Designing a minibinder against nucleoside 2-deoxyribosyltransferase

The target is nucleoside 2-deoxyribosyltransferase from Actinomycetes.

Target sequence: MVTLTICGSARHRAAIHQTGRLLGDAGFVVLTPPLHRIDELTAGQPAEAKELAWKGATFAHLNRIVKADVVFIVNPDGYLGSSTTLELGYAVALGKLVGAMMPDANELARGVLFDLVLHCKEVDLAVAELTNRLSPMAGKWPRT

Starting binder: MRRRRRRRRHRRILKKRARRYLKEVKKFFPREEKKGNLSEKLEKVYLYVKIEYANVLDEEFDFE

A model of the two together, with the target as the first chain:
């Protein structure tokens, strides 16, 4: 069974959740970040509460990346952001297979780290393409 | 084989740091509760933090 961890900017949180749901429906084990943004959740709260929430959220998602066979970046407009860039670097260091919906729009240094670029801006099409590439050809995937 | 060993080492590193931060969580939130500062919103943050740390530690949702 292939485990995927979904990464992406919080600006794409709806697409991230939809991607996770559709990949789960397709039979993958999918680990997604929480729906809530930490900065929204912690708005108006003491600085220590914000820091502890960020520590928890950050390390939890890094742990999800550790568990993954594939890290899939939801970047329909080519945008990653700083948190997703950190997660990309961690995934590469761990030798995870990295897929993305689109090329990186802003930084060639990030984009060259994508092992698989789907060129699909729509979640439904990206999930179908990713499923096609992962499920029927499972023995060709080098990380398993 | 080396890939599996590397994954286990990284999980141990993350868990060690998460345990350290969990001590901070268990100090901060009860202290605020004692002061009467644990508003409804801060309680939601506490719940969220418990869930996220449980995920790192592969534990049930219970910090006791």
């Amino acid at each position: 069974m292939v485990t995927l961890t979904i990464c992406g900017s919080a600006r794409h949180r709806a697409a991230i959740h939809q991607t996770g749901r559709l990949l789960g429906d397709a039979g993958f084990v999918v680990l997604t970040p929480p729906l809530h943004r930490i900065d929204e959740l912690t708005a108006g709260q003491p600085a220590e509460a914000k820091e502890l929430a960020w520590k928890g959220a950050t390390f939890a998602h890094l742990n999800r990346i550790v568990k993954a066979d594939v890290v899939f970046i939801v970047n329909p407009d080519g945008y990653l952001g700083s948190s997703t860039t950190l997660e990309l670097g961690y995934a590469v260091a761990l030798g995870k297979l990295v897929g993305a919906m689109m090329p990186d729009a802003n930084e060639l240094a990030r984009g060259v780290l994508f092992d698989l670029v789907l060129h699909c801006k729509e979640v439904d099409l990206a999930v179908a393409e990713l499923t096609n590439r992962l499920s029927p050809m499972a023995g060709k995937w080098p990380r398993t | 084989m080396r890939r599996r060993r590397r994954r286990r080492r990284h999980r141990r590193i993350l868990k060690k740091r998460a345990r350290r931060y969990l001590k901070e969580v268990k100090k901060f939130f009860p202290r605020e509760e004692k002061k009467g500062n644990l508003s409804e919103k801060l309680e939601k943050v506490y719940l969220y933090v418990k869930i996220e740390y449980a995920n790192v530690l592969d534990e049930e949702f219970d910090f006791e």

Every structure and every effect on binding described here comes from a computer prediction, not a measurement.

What does Arg31→Tyr do to the starting binder, where Arg31 in the first helix forms a salt bridge with the target's Glu48? The variant is expected to reduce affinity. Tyrosine cannot supply the positive charge, but no reliable binding pose emerges, so the missing bridge is only a possible cause.

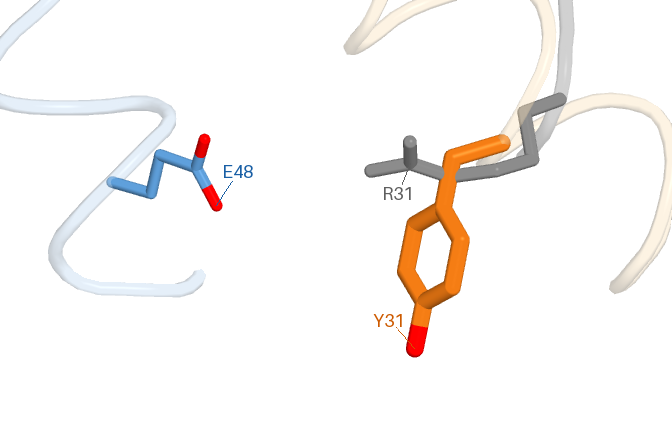
The binder's Arg31→Tyr beside target Glu48, with the old side chain gray, the new one orange and target residues blue. Throughout, dashed lines are the polar contacts of just the one model drawn; the discussion ignores those that don't recur across predictions.

How about Tyr48→Phe, in the binder's second helix, where tyrosine rests against the target's Pro34, Ile38, Leu41 and Ala57? This variant comes out far ahead in the prediction and becomes the current lead. Phenylalanine keeps those neighbors and adds His36 and Ala53. The pocket is mostly nonpolar, so it probably prefers a ring with no hydroxyl to bury.

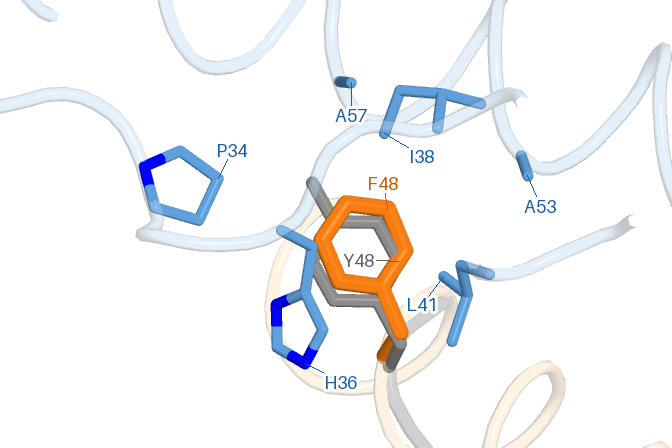
Tyr48→Phe among target Pro34, His36, Ile38, Leu41, Ala53 and Ala57.

What follows from Phe28→Tyr, at a first-helix ring that lies against the target's Pro46, Glu48, Ala49 and Leu52? Affinity is expected to fall. Tyrosine loses touch with Pro46 while holding the rest, which suggests that the hydroxyl disturbs the ring's fit.

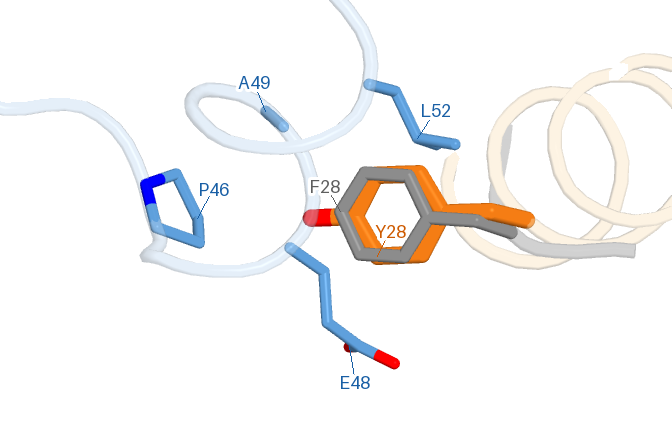
Phe28→Tyr near target Pro46, Glu48, Ala49 and Leu52.

What if that change has company, in Phe28→Tyr/Glu52→Gln/Tyr53→Phe? In the binder's second helix, Glu52 touches the target's Pro34, Gly56, Ala57 and Ala60 and pairs with Arg64, while Tyr53 lies on Lys55 and Gly56. The prediction is about level, and the current lead stays. Tyr28 again misses Pro46, Gln52 retains only Gly56 and Ala57, and Phe53 keeps the tyrosine's contacts. The added changes may offset Tyr28, though their shares cannot be separated.

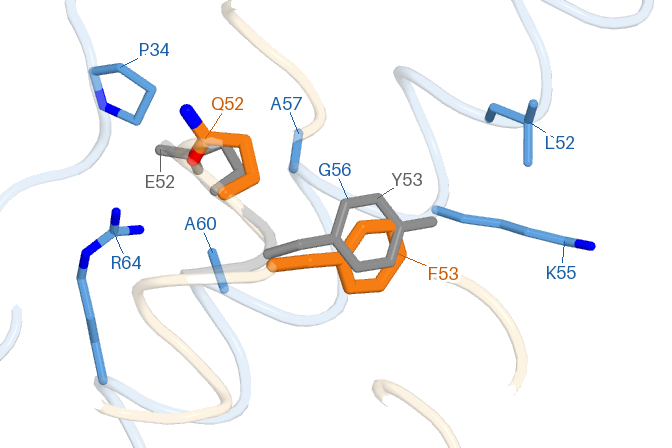
Glu52→Gln/Tyr53→Phe with target residues including Lys55, Gly56, Ala57, Ala60 and Arg64.

Does Asn55→Glu matter, when this second-helix residue only hydrogen-bonds through its backbone to the target's Asn63? The change is expected to enhance affinity and joins the current lead. Glutamate keeps that bond, adds another to Asn63, settles against Ala60 and Arg64, and forms a salt bridge with Lys67. A long acidic side chain seems well matched to this positively charged stretch of the target.

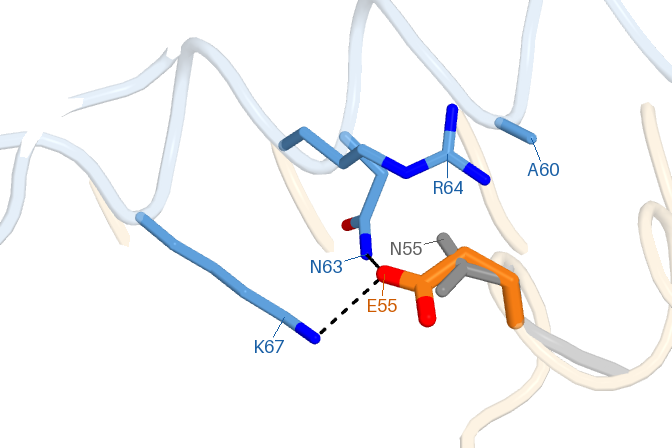
Asn55→Glu with target Ala60, Asn63, Arg64 and Lys67.

What happens with Leu42→Ile, where the second-helix leucine leans on the target's Gln45? The variant falls far behind in the prediction. Isoleucine still meets Gln45, although the binder's Tyr53 loses a hydrogen bond to the backbone of target Leu52. The contacts hardly explain so large a drop. Branching next to the backbone may shift how the helix sits.

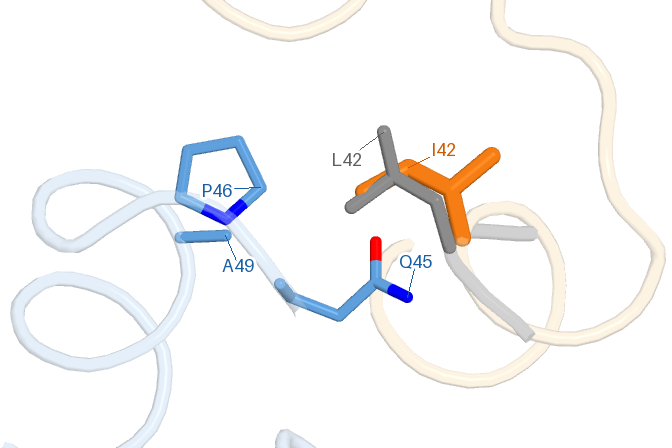
Leu42→Ile near target Gln45, Pro46 and Ala49.

And Ile13→Pro, at a first-helix position with no lasting hold on the target? Predicted affinity is essentially unchanged, and the variant is set aside. Proline makes no lasting contact either. It usually disrupts helices, so this tolerance is no assurance that the binder would fold well.

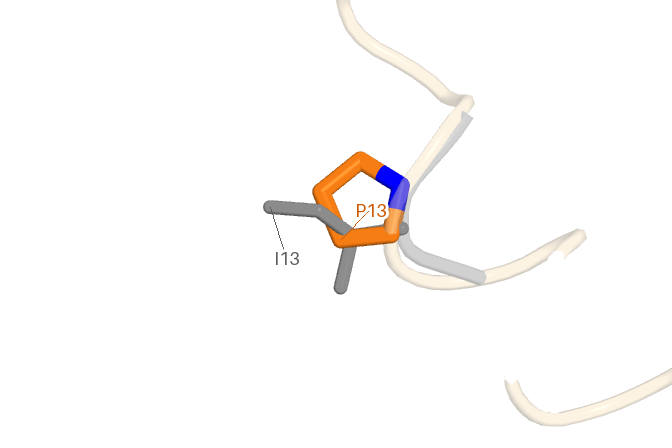
Ile13→Pro, with no target residue near enough to show.

How does His10→Glu fare, given that this first-helix histidine sits against the target's Leu94? It roughly ties with the current lead in the prediction and is not kept. Glutamate touches both Leu94 and Val66. Elsewhere the binder's Arg7 gains a hydrogen bond, while its Arg11 loses one and its Glu24 loses a salt bridge, so gains and losses may cancel.

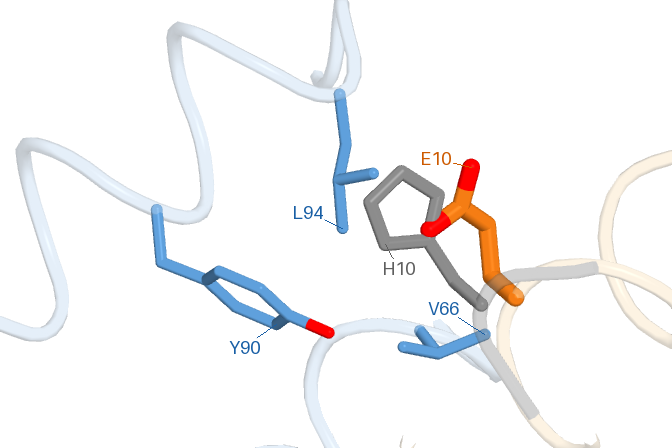
His10→Glu near target Val66, Tyr90 and Leu94.

What comes of Arg7→Ile/Arg11→Gln/Tyr53→Phe? Both first-helix arginines touch the target's Val66, with Arg7 near its Lys96 and Arg11 near its Lys67. Arg11 also hydrogen-bonds to target Asn63, and Tyr53 contacts target Gly56 and the Leu52 backbone. The variant comes out ahead in the prediction, and all three changes enter the current lead. Ile7 only brushes the target, Gln11 keeps Asn63 and Val66, and Phe53 lies on Lys55 and Gly56. Less repulsion from the target's lysines is a plausible reason, but no single change can be credited.

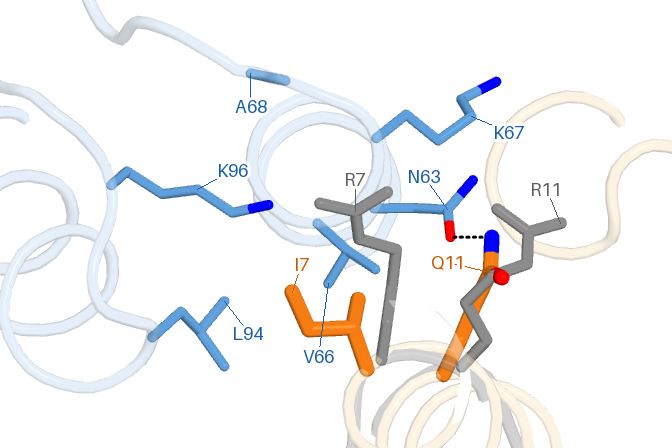
Arg7→Ile/Arg11→Gln with target residues including Asn63, Val66, Lys67 and Lys96.

What about Arg3→Lys/His10→Glu/Val49→Ala? Near the binder's N-terminus, Arg3 hydrogen-bonds to the backbone of target Gly95, close to Lys96. His10 now bonds to target Tyr90 and rests on it and Leu94, while Val49 in the second helix touches target Ala53. Little difference in affinity is predicted, so the current lead stands. Lys3 keeps the Gly95 bond and also reaches the backbone of target Arg143, Glu10 reproduces the histidine's contacts, and Ala49 just grazes target Leu52. The polar replacements appear to do much the same jobs.

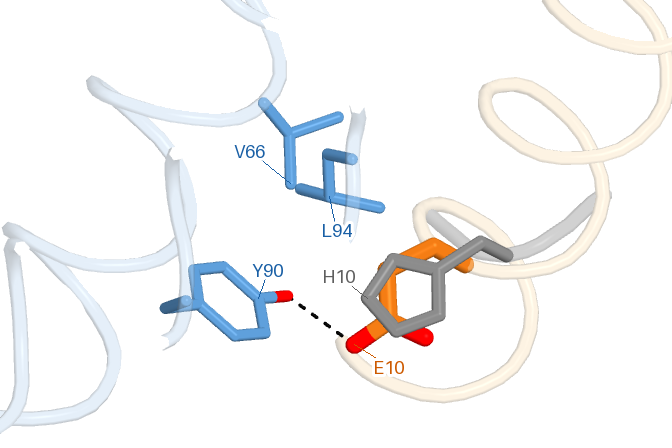
His10→Glu beside target Val66, Tyr90 and Leu94.

Where does Glu24→Asp/Phe29→Ser/Glu55→Lys take the design? In the first helix, Glu24 pairs with the target's Lys55, and Phe29 skims its Ala49 and Leu52. Glu55 holds the target's Ala60, Asn63, Arg64 and Lys67. This combination is expected to reduce affinity sharply and is dropped. Asp24 and Ser29 make no stable contact, and the binder's new Lys55 brings a positive charge near target Arg64. Lost salt bridges and added repulsion probably contribute, though the blame cannot be divided.

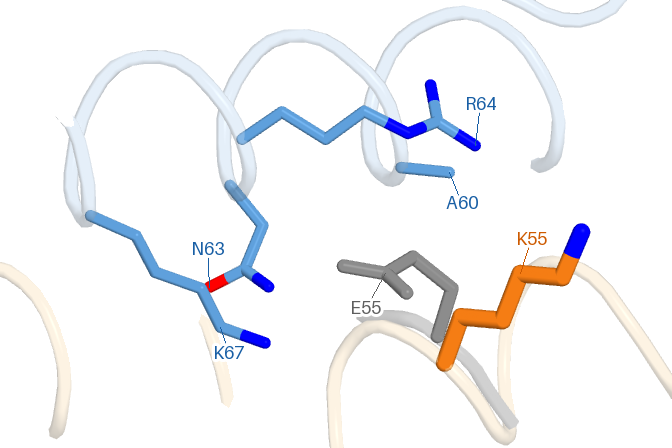
Glu55→Lys near target Ala60, Asn63, Arg64 and Lys67.

What does Val49→Ala do by itself, replacing the valine that touches target Ala53? The prediction hardly moves, and valine stays. Alanine has only a glancing contact with target Leu52, while the binder's Val45 picks up target Ala49. Neighboring side chains may make up for the smaller residue.

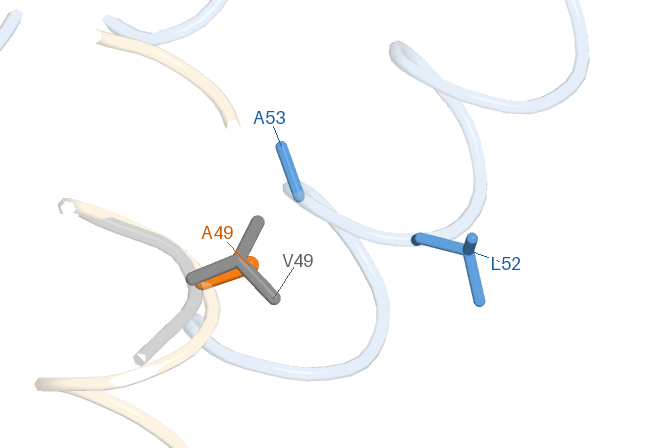
Val49→Ala near target Leu52 and Ala53.

How does the interface take Arg3→Leu/Ala18→Ile/Val45→Phe? Arg3 bonds to the backbone of target Gly95, Ala18 in the first helix just reaches target Phe59, and Val45 in the second nestles against target Leu41 and Thr42. The variant lands far behind in the prediction. Leu3 loses the bond, Ile18 presses on Phe59 and Asn63, and Phe45 trades the valine's partners for Ala53. The binder's Leu14 also comes away from target Phe59 and Leu62. The extra bulk may pry the helices out of position, but no change is tested alone.

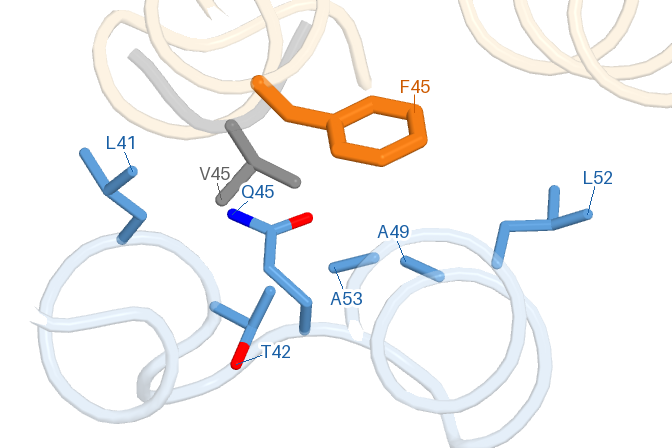
Val45→Phe with target residues including Leu41, Thr42 and Ala53.

Does Ala18→Ser make a difference, when the alanine only grazes target Phe59? It is expected to reduce affinity. Serine touches Phe59 just as lightly, but the binder's His10 packs less against target Tyr90, and its Gln11 loses the bond to target Asn63. Serine's polarity and weaker preference for helices may unsettle this segment.

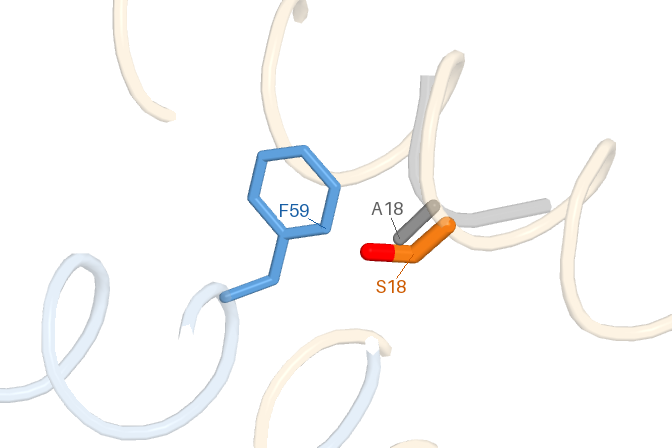
Ala18→Ser beside target Phe59.

What results from Ile7→Arg/Lys27→Ser/Glu55→Asp? Ile7 brushes the target's Val66, Leu94 and Lys96, Lys27 in the first helix has no regular partner, and Glu55 reaches from target Ala60 to Lys67. The variant comes out behind in the prediction. Arg7 gains contacts with Val66 and Lys67 and a salt bridge with target Asp69, but again sits near Lys96. Ser27 remains unengaged, and Asp55 makes only a salt bridge with Arg64. The shorter acid and the returning repulsion are both suspects, and the new contacts evidently do not compensate.

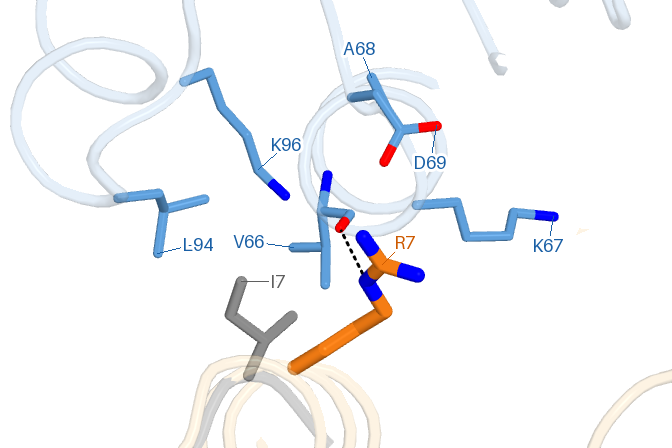
Ile7→Arg with target residues including Val66, Lys67, Asp69 and Lys96.

How does Phe28→Tyr behave in the current lead, whose ring still touches target Pro46, Glu48, Ala49 and Leu52? Once more, affinity is expected to drop. Tyr28 loses Pro46, and the binder's Phe48 loses target Ala53. The repeat supports the idea that this site suits an unsubstituted ring.

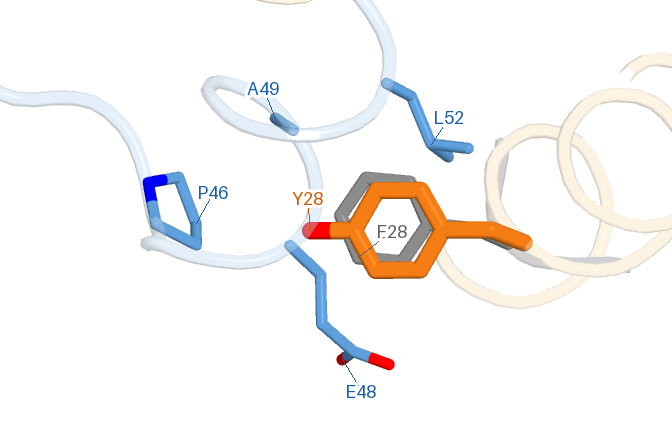
Phe28→Tyr in the current lead, near target Pro46, Glu48, Ala49 and Leu52.

The best design overall carries Arg7→Ile/Arg11→Gln/Tyr48→Phe/Tyr53→Phe/Asn55→Glu. It comes out far ahead of the starting binder in the prediction, with a confidently modelled interface.

Final binder: MRRRRRIRRHQRILKKRARRYLKEVKKFFPREEKKGNLSEKLEKVYLFVKIEFAEVLDEEFDFE

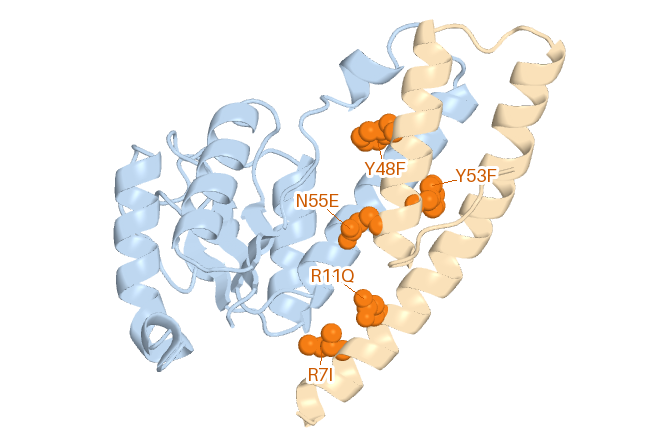
The final complex, with the target pale blue, the binder pale orange and the changed side chains as orange spheres.

The predictions favor two helices that present closely fitting nonpolar side chains. Binder position 48 wants phenylalanine in the target's pocket around Pro34, Ile38 and Leu41, and position 28 wants phenylalanine beside target Pro46 and Leu52. Leucine is preferred at 42 and alanine at 18. The binder's Leu14, Tyr21 and Val56 gather around target Phe59, although they were never varied.

Around that core, the predictions favor complementary charge: glutamate at binder position 55 for target Lys67 and Arg64, and probably the existing Arg31 and Glu24 for target Glu48 and Lys55. Neutral residues at 7 and 11, together with Phe53, are favored as a group, while positions 10 and 49 allow some latitude. The changes to avoid are tyrosine at 28, 31 or 48, isoleucine at 42 and serine at 18. On less direct evidence, so are added bulk at 18 and 45, a shorter acid at 24 or 55, and positive charge facing the target's Arg64, Lys67 and Lys96.